# Antibody substitutions against a plant PH domain-containing protein

The target is a PH domain-containing protein from Viridiplantae.

Target sequence: MESFTSYFMGKTKEPEGKIEFWNNPERSGWLMKQGEFIKTWRRRWFVLKQGRIFWFKEQQLTPYSKPRGVIPVGGCLTVKGAEDVLNKQFAFELSTNRDTMYFIADTDKEKEDWINAIGRSIVRHSRSVTDDEVLDYDSKRAS

Starting antibody Fv, numbered sequentially along each chain: VH: QITLKESGPTLVKPTQTLTLTCTFSGFSLATDLYIISWIRQPPGKALEWLALISGSDVKRNNPSLKSRLTVTKDTSKNQVVLTMTNMDPVDTATYYCARGGEDELLYYWGQGTLVTVSS VL: DIQMTQSPSSLSTSVGDRVTITCRASQGIYNFFAWYQQKPGKAPKLLIYEADKLQSGVASRFSGSGSGTDFTFTISSLQPEDVATYFCQQTLETPRTFGQGTKLEIK

In silico complex, binder last:
Amino acid sequence: MESFTSYFMGKTKEPEGKIEFWNNPERSGWLMKQGEFIKTWRRRWFVLKQGRIFWFKEQQLTPYSKPRGVIPVGGCLTVKGAEDVLNKQFAFELSTNRDTMYFIADTDKEKEDWINAIGRSIVRHSRSVTDDEVLDYDSKRAS
Amino acid sequence: QITLKESGPTLVKPTQTLTLTCTFSGFSLATDLYIISWIRQPPGKALEWLALISGSDVKRNNPSLKSRLTVTKDTSKNQVVLTMTNMDPVDTATYYCARGGEDELLYYWGQGTLVTVSS
Amino acid sequence: DIQMTQSPSSLSTSVGDRVTITCRASQGIYNFFAWYQQKPGKAPKLLIYEADKLQSGVASRFSGSGSGTDFTFTISSLQPEDVATYFCQQTLETPRTFGQGTKLEIK
């Protein structure tokens, strides 16, 4: 059922209201994120708001800004440190029932703050495990 | 110039396994950043995405086809292979391979190959 | 899965006319959306990506708009070579899904 990493209240219902990712986020900041299909690292501006994580190429967001990707935290199972797995300082991971996503923060404090913020959001928004994939098309376009 | 070409049988009997090969020229599967997708189109109907494989060897299959699909690559032959088990007449379609990037856009398409499934 | 519904299914109009095709997603997909053109006997060709961005080498008479669930494709002045079937696609998640297509013909 769960095809979009969306926040649906049934298969056919569109989410109520538009999430104002440009306004008063629960947390925002720069992170490195590994691509979903092409495993390169990209620096992106991340926004946590209303049970979703958005990321963008630039920090200055408007209502017209277009996200490079979106993750609904309700479909996520765990968030935890990943420094040993990746052999990289300040690395952490976010797991769903299909895949694990990897991030690198700028400092240990930012890593822990992101883990905690995402973890609290997962608890608030978890209903059941879903199989939705998070999409990231933030790699090079084919030339 | 990047080109893709599908090859394989044009007629398959019900229950048989279909194997299709996509051969690339103009780029290398060993060295390039890419996502290769398989898409089919029954005559007169909508496109249906089947599967993908990336340069980082990430694979995804359309869940509506369950475990019928396998996608592999052979970098030495510059080929990607689709295997689809237990073919049925409803699987009659033109099969395409296409190349894109992380954005999942399909910039380069093969010409397609019609596969007919009948007794 | 995200369902994509195109309208109309077919359209017949005159050279020089403005053409409008719509596509609706069953849930919000932001700007993860593309339009393709498929001429008879040929593979699809990408025209528009990210809902409103024109692919390199595509004529400027083609345009797209929309965000969220409702998307529009426009040909400002129909040309004879634009006879084709046009498909929308969501690019938010796998499985990738396409609209059923709009067949465009010249009167």

Every structure and binding outcome here is computed, and none comes from an experiment.

## 1. Heavy-chain V58R

Would heavy-chain V58R strengthen the antibody's grip on the target? No, it is predicted to weaken it greatly, so the starting design remains the current lead. Heavy-chain V58, in CDR-H2, rests against target F37, whereas the arginine mutant cannot be placed reliably on the target. A long, positively charged side chain is probably a poor replacement for a compact one beside that ring.

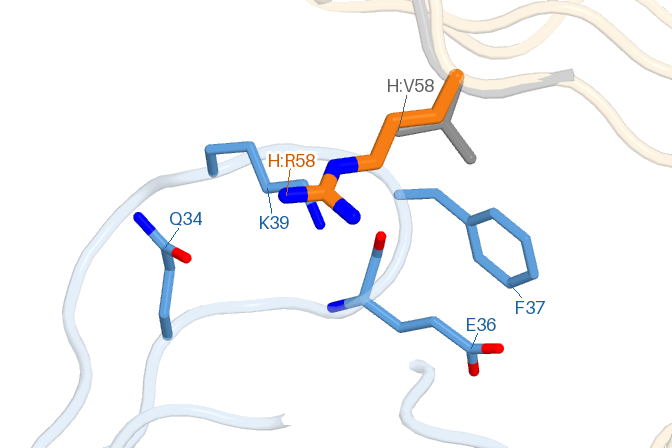
Heavy-chain V58R is overlaid on the earlier pose near target E36, F37 and K39, with the old side chain gray, the new one orange and target residues blue. These views use one predicted model apiece and draw its polar contacts as dashes; only those that persist from model to model count as bonds in the text.

## 2. Heavy-chain G55S

Would the heavy-chain G55S mutant bind better or worse than the current lead? Better, by prediction, and it takes over. The CDR-H2 glycine makes no consistent contact, and serine only grazes target I38. As the pose shifts, heavy-chain R60 escapes the like charge of target R98, while light-chain L92 leaves target L135. Serine is less flexible than glycine, so it may help more by shaping the loop than by touching the target.

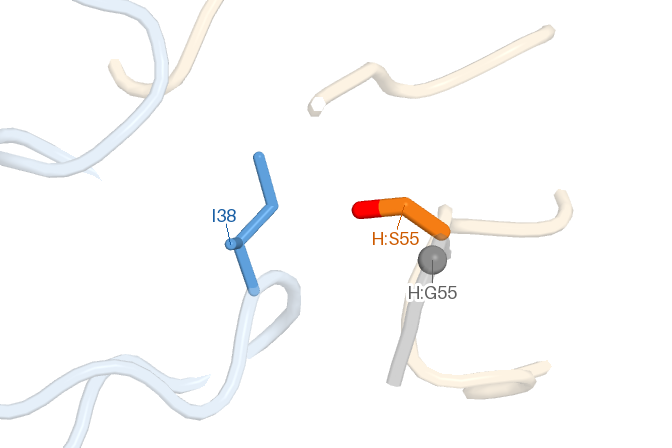
Heavy-chain G55S is shown with target I38.

## 3. Heavy-chain L52I and V58E

Would heavy-chain L52I with V58E count as affinity maturation? No, predicted affinity falls, and neither is kept. Both CDR-H2 positions still touch target F37. The new glutamate forms a salt bridge with target K39, where valine simply made contact, and in the shifted pose heavy-chain E102 pairs with target R42. Added salt bridges need not repay the cost of stripping water from charges, although the altered shape of isoleucine could equally be responsible.

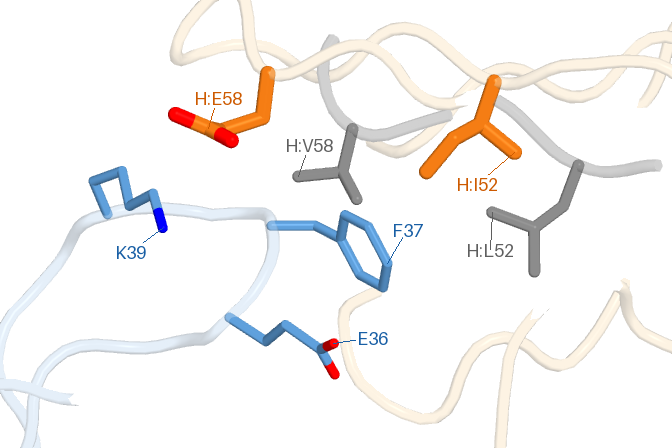
Heavy-chain L52I and V58E are shown with target E36, F37 and K39.

## 4. Heavy-chain D103S

Would heavy-chain D103S tighten the grip? No, modelled binding stays roughly where it was, and the current lead stands. Neither residue at this CDR-H3 position holds a steady contact, which may explain the indifference. The pose shifts, bringing light-chain F32 against target V70 and breaking the salt bridge between heavy-chain R60 and target E36.

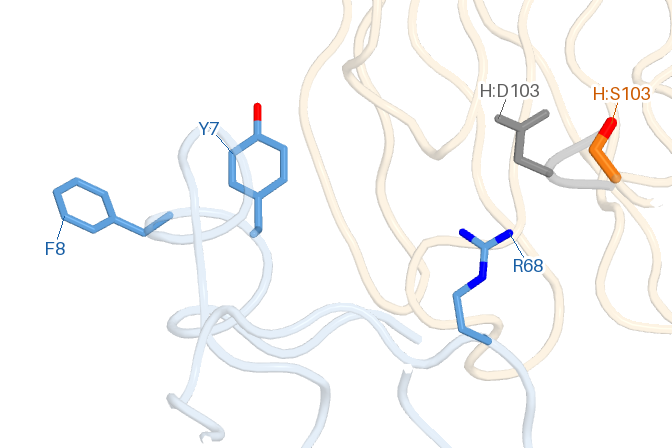
Heavy-chain D103S is shown with target Y7, F8 and R68.

## 5. Heavy-chain L33F

Would heavy-chain L33F bind better or worse than the current lead? Neither: the prediction is about the same, so leucine stays. This CDR-H1 leucine lies against target I38. Phenylalanine reaches target T40 as well, and the shifted pose lets light-chain F32 meet target V70. The position seems to have room for a larger hydrophobic group without rewarding it.

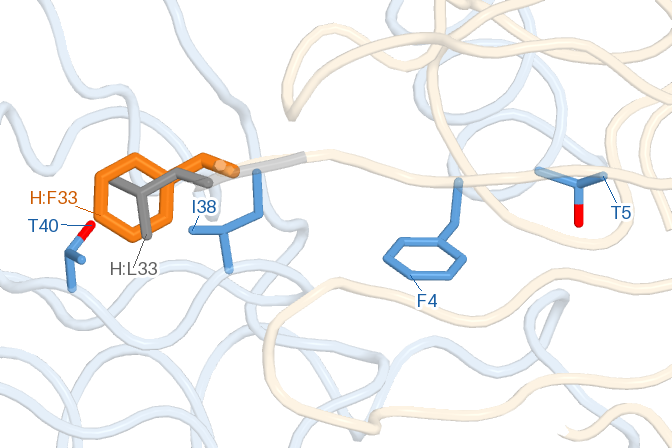
Heavy-chain L33F is shown with target F4, T5, I38 and T40.

## 6. Heavy-chain S56D and light-chain T94L

Would heavy-chain S56D with light-chain T94L mature affinity? Yes, computed affinity rises, and both join the current lead. In CDR-H2, aspartate keeps serine's contact with target K39 and its hydrogen bond to that residue's backbone. In CDR-L3, leucine touches target F37 as threonine did. The pose shifts, with light-chain F32 gaining target V70 and heavy-chain R60 losing its salt bridge to target E36.

A negative charge near lysine and a greasier neighbor for phenylalanine both make chemical sense. Because the substitutions arrive together, we cannot credit either alone.

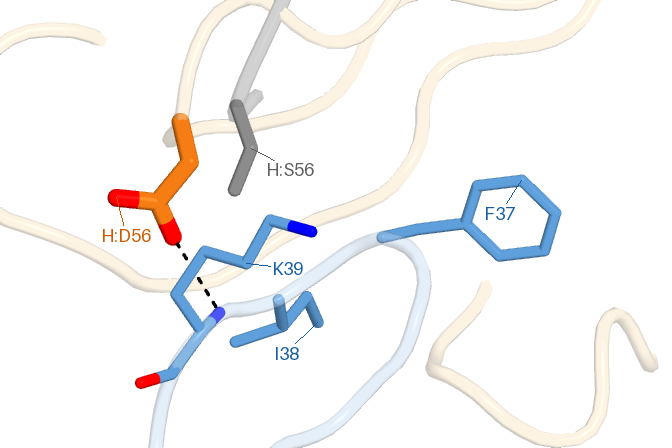
Heavy-chain S56D is shown with target F37, I38 and K39.

## 7. Light-chain F32W

Would light-chain F32W strengthen the hold on the target? No, the predicted hold is far weaker, and phenylalanine stays. This CDR-L1 ring lies along target P67, R68, G69 and V70. With tryptophan, the antibody adopts a different pose and the residue touches only target R68. The double ring is probably too large to settle along the same stretch.

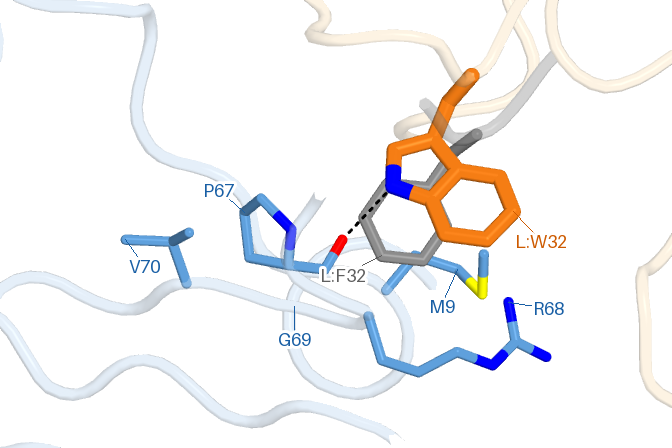
Light-chain F32W is shown with target P67, R68, G69 and V70.

## 8. Light-chain F32Y

Would the light-chain F32Y mutant bind better or worse than the current lead? Far worse, according to the prediction, so it is set aside. In place of phenylalanine's fit along target P67 to V70, there is no dependable bound arrangement. Tyrosine adds only a hydroxyl, so together with tryptophan it suggests a site with little tolerance for extra size or polarity.

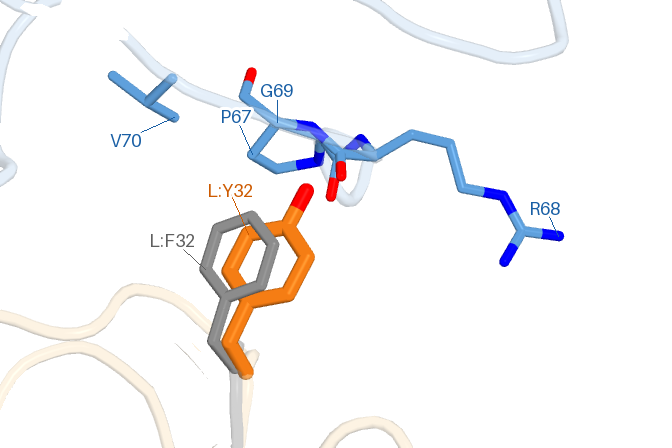
Light-chain F32Y is overlaid on the earlier pose beside target P67, R68, G69 and V70.

## 9. Heavy-chain E104D

Would heavy-chain E104D be an affinity-maturing change? No, it sharply erodes predicted affinity and is dropped. The CDR-H3 glutamate leans on target F37, while the aspartate mutant has no trustworthy pose. The charge is unchanged and the side chain is one carbon shorter, so reach may matter in this particular design, but that reading is tentative.

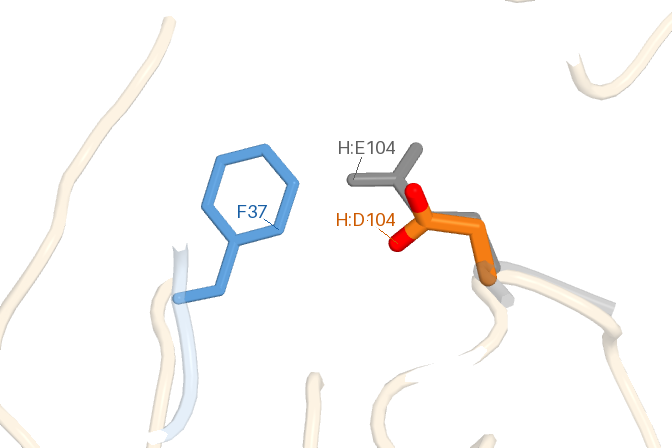
Heavy-chain E104D is overlaid on the earlier pose beside target F37.

## 10. Light-chain Q27L and Y30T

Would light-chain Q27L with Y30T improve the grip? No, the modelled grip is much weaker, and neither is kept. In CDR-L1, Q27 has no regular partner, whereas Y30 covers target F54 and V70. The double mutant cannot be positioned with confidence. Removing an aromatic ring from that hydrophobic patch is the likelier cause, though the substitutions are not tested separately.

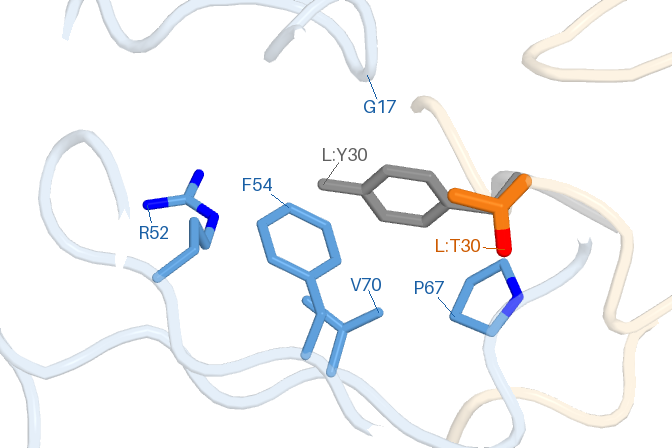
Light-chain Y30T is overlaid on the earlier pose near target F54, P67 and V70.

## 11. Heavy-chain G101S

Would heavy-chain G101S bind better or worse than the current lead? It is predicted to bind far worse, so glycine stays. This CDR-H3 glycine just brushes target I38, and with serine no convincing complex emerges. So faint a contact explains little. Perhaps there is no room for a side chain, or the loop needs backbone angles that favor glycine.

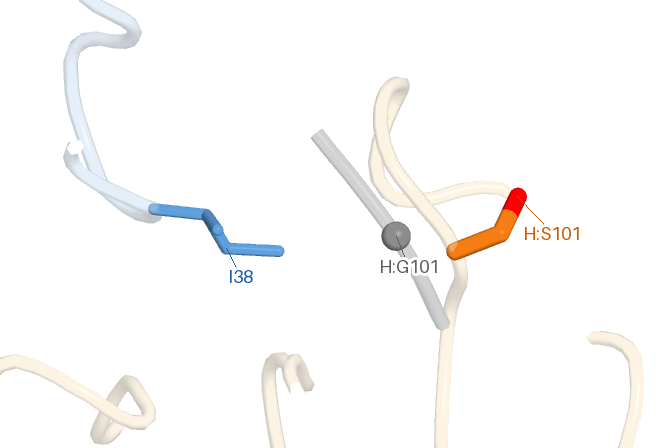
Heavy-chain G101S is overlaid on the earlier pose beside target I38.

## 12. Heavy-chain E104W and light-chain Q27F

Would heavy-chain E104W with light-chain Q27F mature affinity? No, computed affinity drops steeply, and the current lead stands. Tryptophan keeps glutamate's contact with target F37, and phenylalanine reaches target G10 where glutamine had no steady partner.

The pose shifts, however. Heavy-chain R60 trades its salt bridge with target D99 for one with target E36 and meets target F37, while heavy-chain E102 pairs with target R42. Light-chain Y30 loses target F54 and V70, a loss that may outweigh the gains. We cannot tell which substitution drives it.

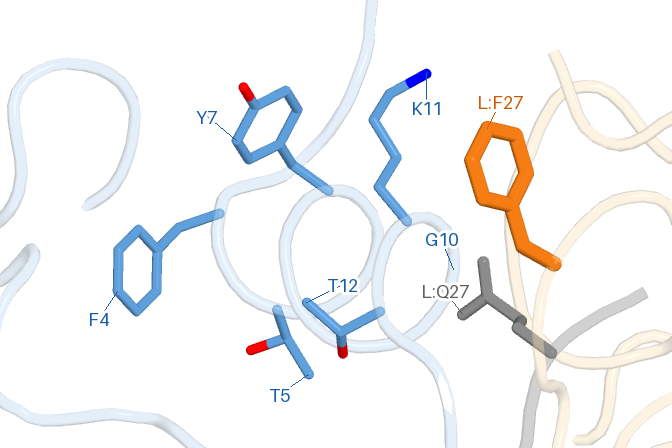
Light-chain Q27F is shown with target Y7, G10, K11 and T12.

## 13. Heavy-chain E102A and light-chain N31G

Would heavy-chain E102A with light-chain N31G strengthen the grip? No, predicted binding stays about level, and neither is carried forward. The CDR-H3 glutamate touches target G35 and F37 and hydrogen-bonds to the backbone of target E36, F37 and I38. Alanine merely skims target I38 and R42. In CDR-L1, glycine retains only a trace of asparagine's contact with target K66.

In the shifted pose, light-chain Y30 gains target P67. The lost hydrogen bonds may do little more than repay the cost of burying a charge, or the two substitutions may offset each other.

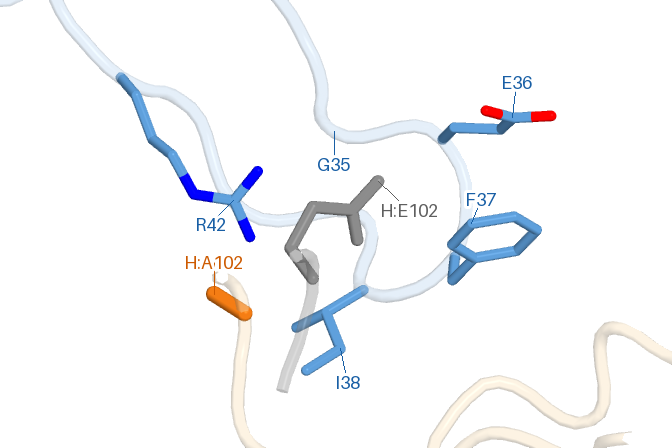
Heavy-chain E102A is shown with target G35, E36, F37, I38 and R42.

## 14. Light-chain N31S

Would the light-chain N31S mutant bind better or worse than the current lead? Better, in the prediction, and it becomes the current lead. Asparagine and serine both sit against target K66, so their contacts do not explain the gain. A smaller polar side chain may simply fit this part of CDR-L1 more comfortably.

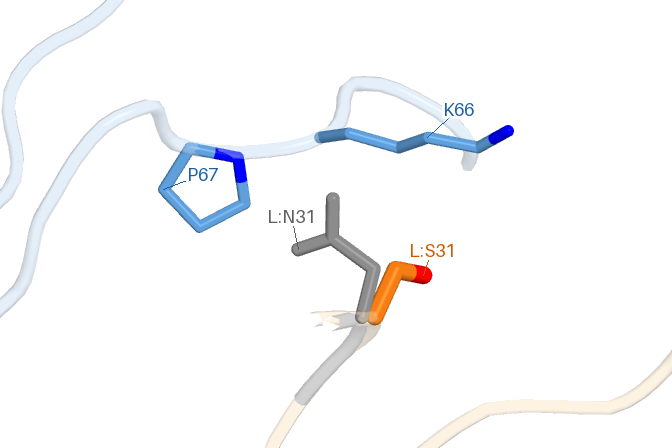
Light-chain N31S is shown with target K66 and P67.

## 15. Heavy-chain S54I

Would heavy-chain S54I count as affinity maturation? No, expected affinity falls a long way, and serine stays. This CDR-H2 serine both touches target F37 and hydrogen-bonds to its backbone, whereas the mutant finds no reliable placement. Isoleucine lacks the hydroxyl and adds branched bulk, and either difference could dislodge the target loop.

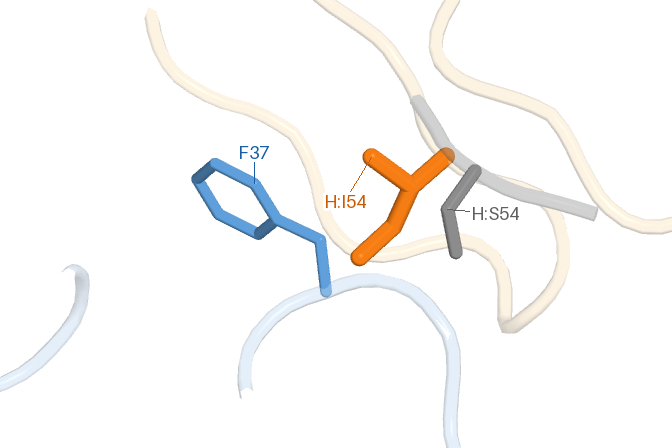
Heavy-chain S54I is overlaid on the earlier pose beside target F37.

## 16. Heavy-chain E104D

Would heavy-chain E104D strengthen the grip now that light-chain N31S is present? No, modelled binding is roughly unchanged, and glutamate is retained. Here glutamate touches target F37 but also sits near the like charge of target E36. Aspartate has no steady contact, so lost packing and relieved repulsion may cancel.

The same substitution fares far worse in mutant 9, which differs only at light-chain position 31. Glutamate's reach is therefore no fixed requirement, and the contacts do not fully explain the difference.

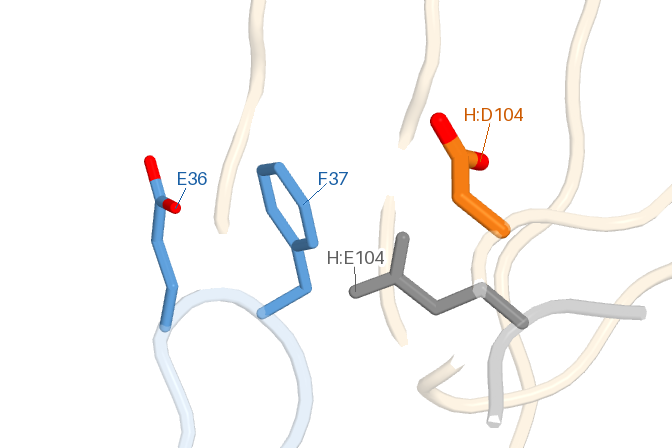
Heavy-chain E104D is shown with target E36 and F37.

## What does this target want from a binder?

The best design overall is mutant 14, which carries heavy-chain G55S and S56D and light-chain N31S and T94L. It is predicted to bind far better than the start, with a confidently modelled interface.

Its sequence: VH: QITLKESGPTLVKPTQTLTLTCTFSGFSLATDLYIISWIRQPPGKALEWLALISSDDVKRNNPSLKSRLTVTKDTSKNQVVLTMTNMDPVDTATYYCARGGEDELLYYWGQGTLVTVSS VL: DIQMTQSPSSLSTSVGDRVTITCRASQGIYSFFAWYQQKPGKAPKLLIYEADKLQSGVASRFSGSGSGTDFTFTISSLQPEDVATYFCQQTLELPRTFGQGTKLEIK

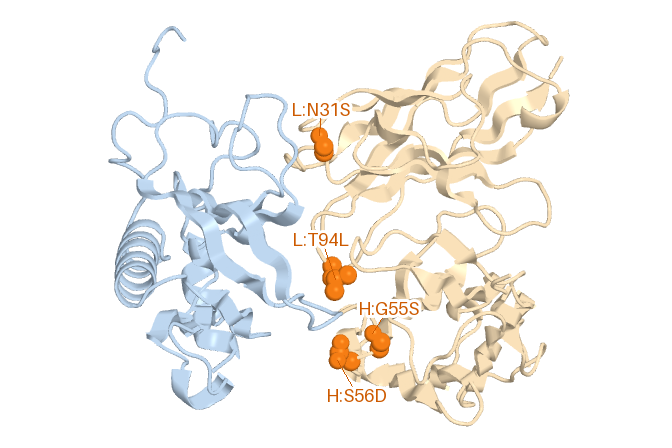
The whole final complex is shown with the target pale blue, the antibody pale orange and the side chains that differ from the start as orange spheres.

The predictions favor a binder that holds two patches. The first is the target loop around F37, I38 and K39. Heavy-chain I35, L52 and V58 and light-chain L94 surround target F37 with aliphatic side chains, and heavy-chain L33 meets target I38. Small polar residues, heavy-chain S54 and D56, bond to the loop's backbone, with serine preferred to glycine between them. Heavy-chain D56 and light-chain L94 are supported only as a pair.

The second patch is target F54 together with K66 to V70. It favors aromatic rings, with tyrosine at light-chain 30 and specifically phenylalanine at light-chain 32, on either side of a serine. Salt bridges border both patches: light-chain E50 and D52 pair with target R68 and K66, and heavy-chain R60 and E102 with target D99 and R42. That last glutamate appears replaceable, at least alongside light-chain N31G.

The predictions argue against arginine at heavy-chain 58, hydrophobic bulk at heavy-chain 54, adding a side chain at heavy-chain 101, enlarging light-chain F32 and, probably, removing the ring of light-chain Y30. Heavy-chain 104 calls for caution because its tolerance varies with the background. Overall, they favor preserving the close fit at both patches over simply adding contacts or salt bridges.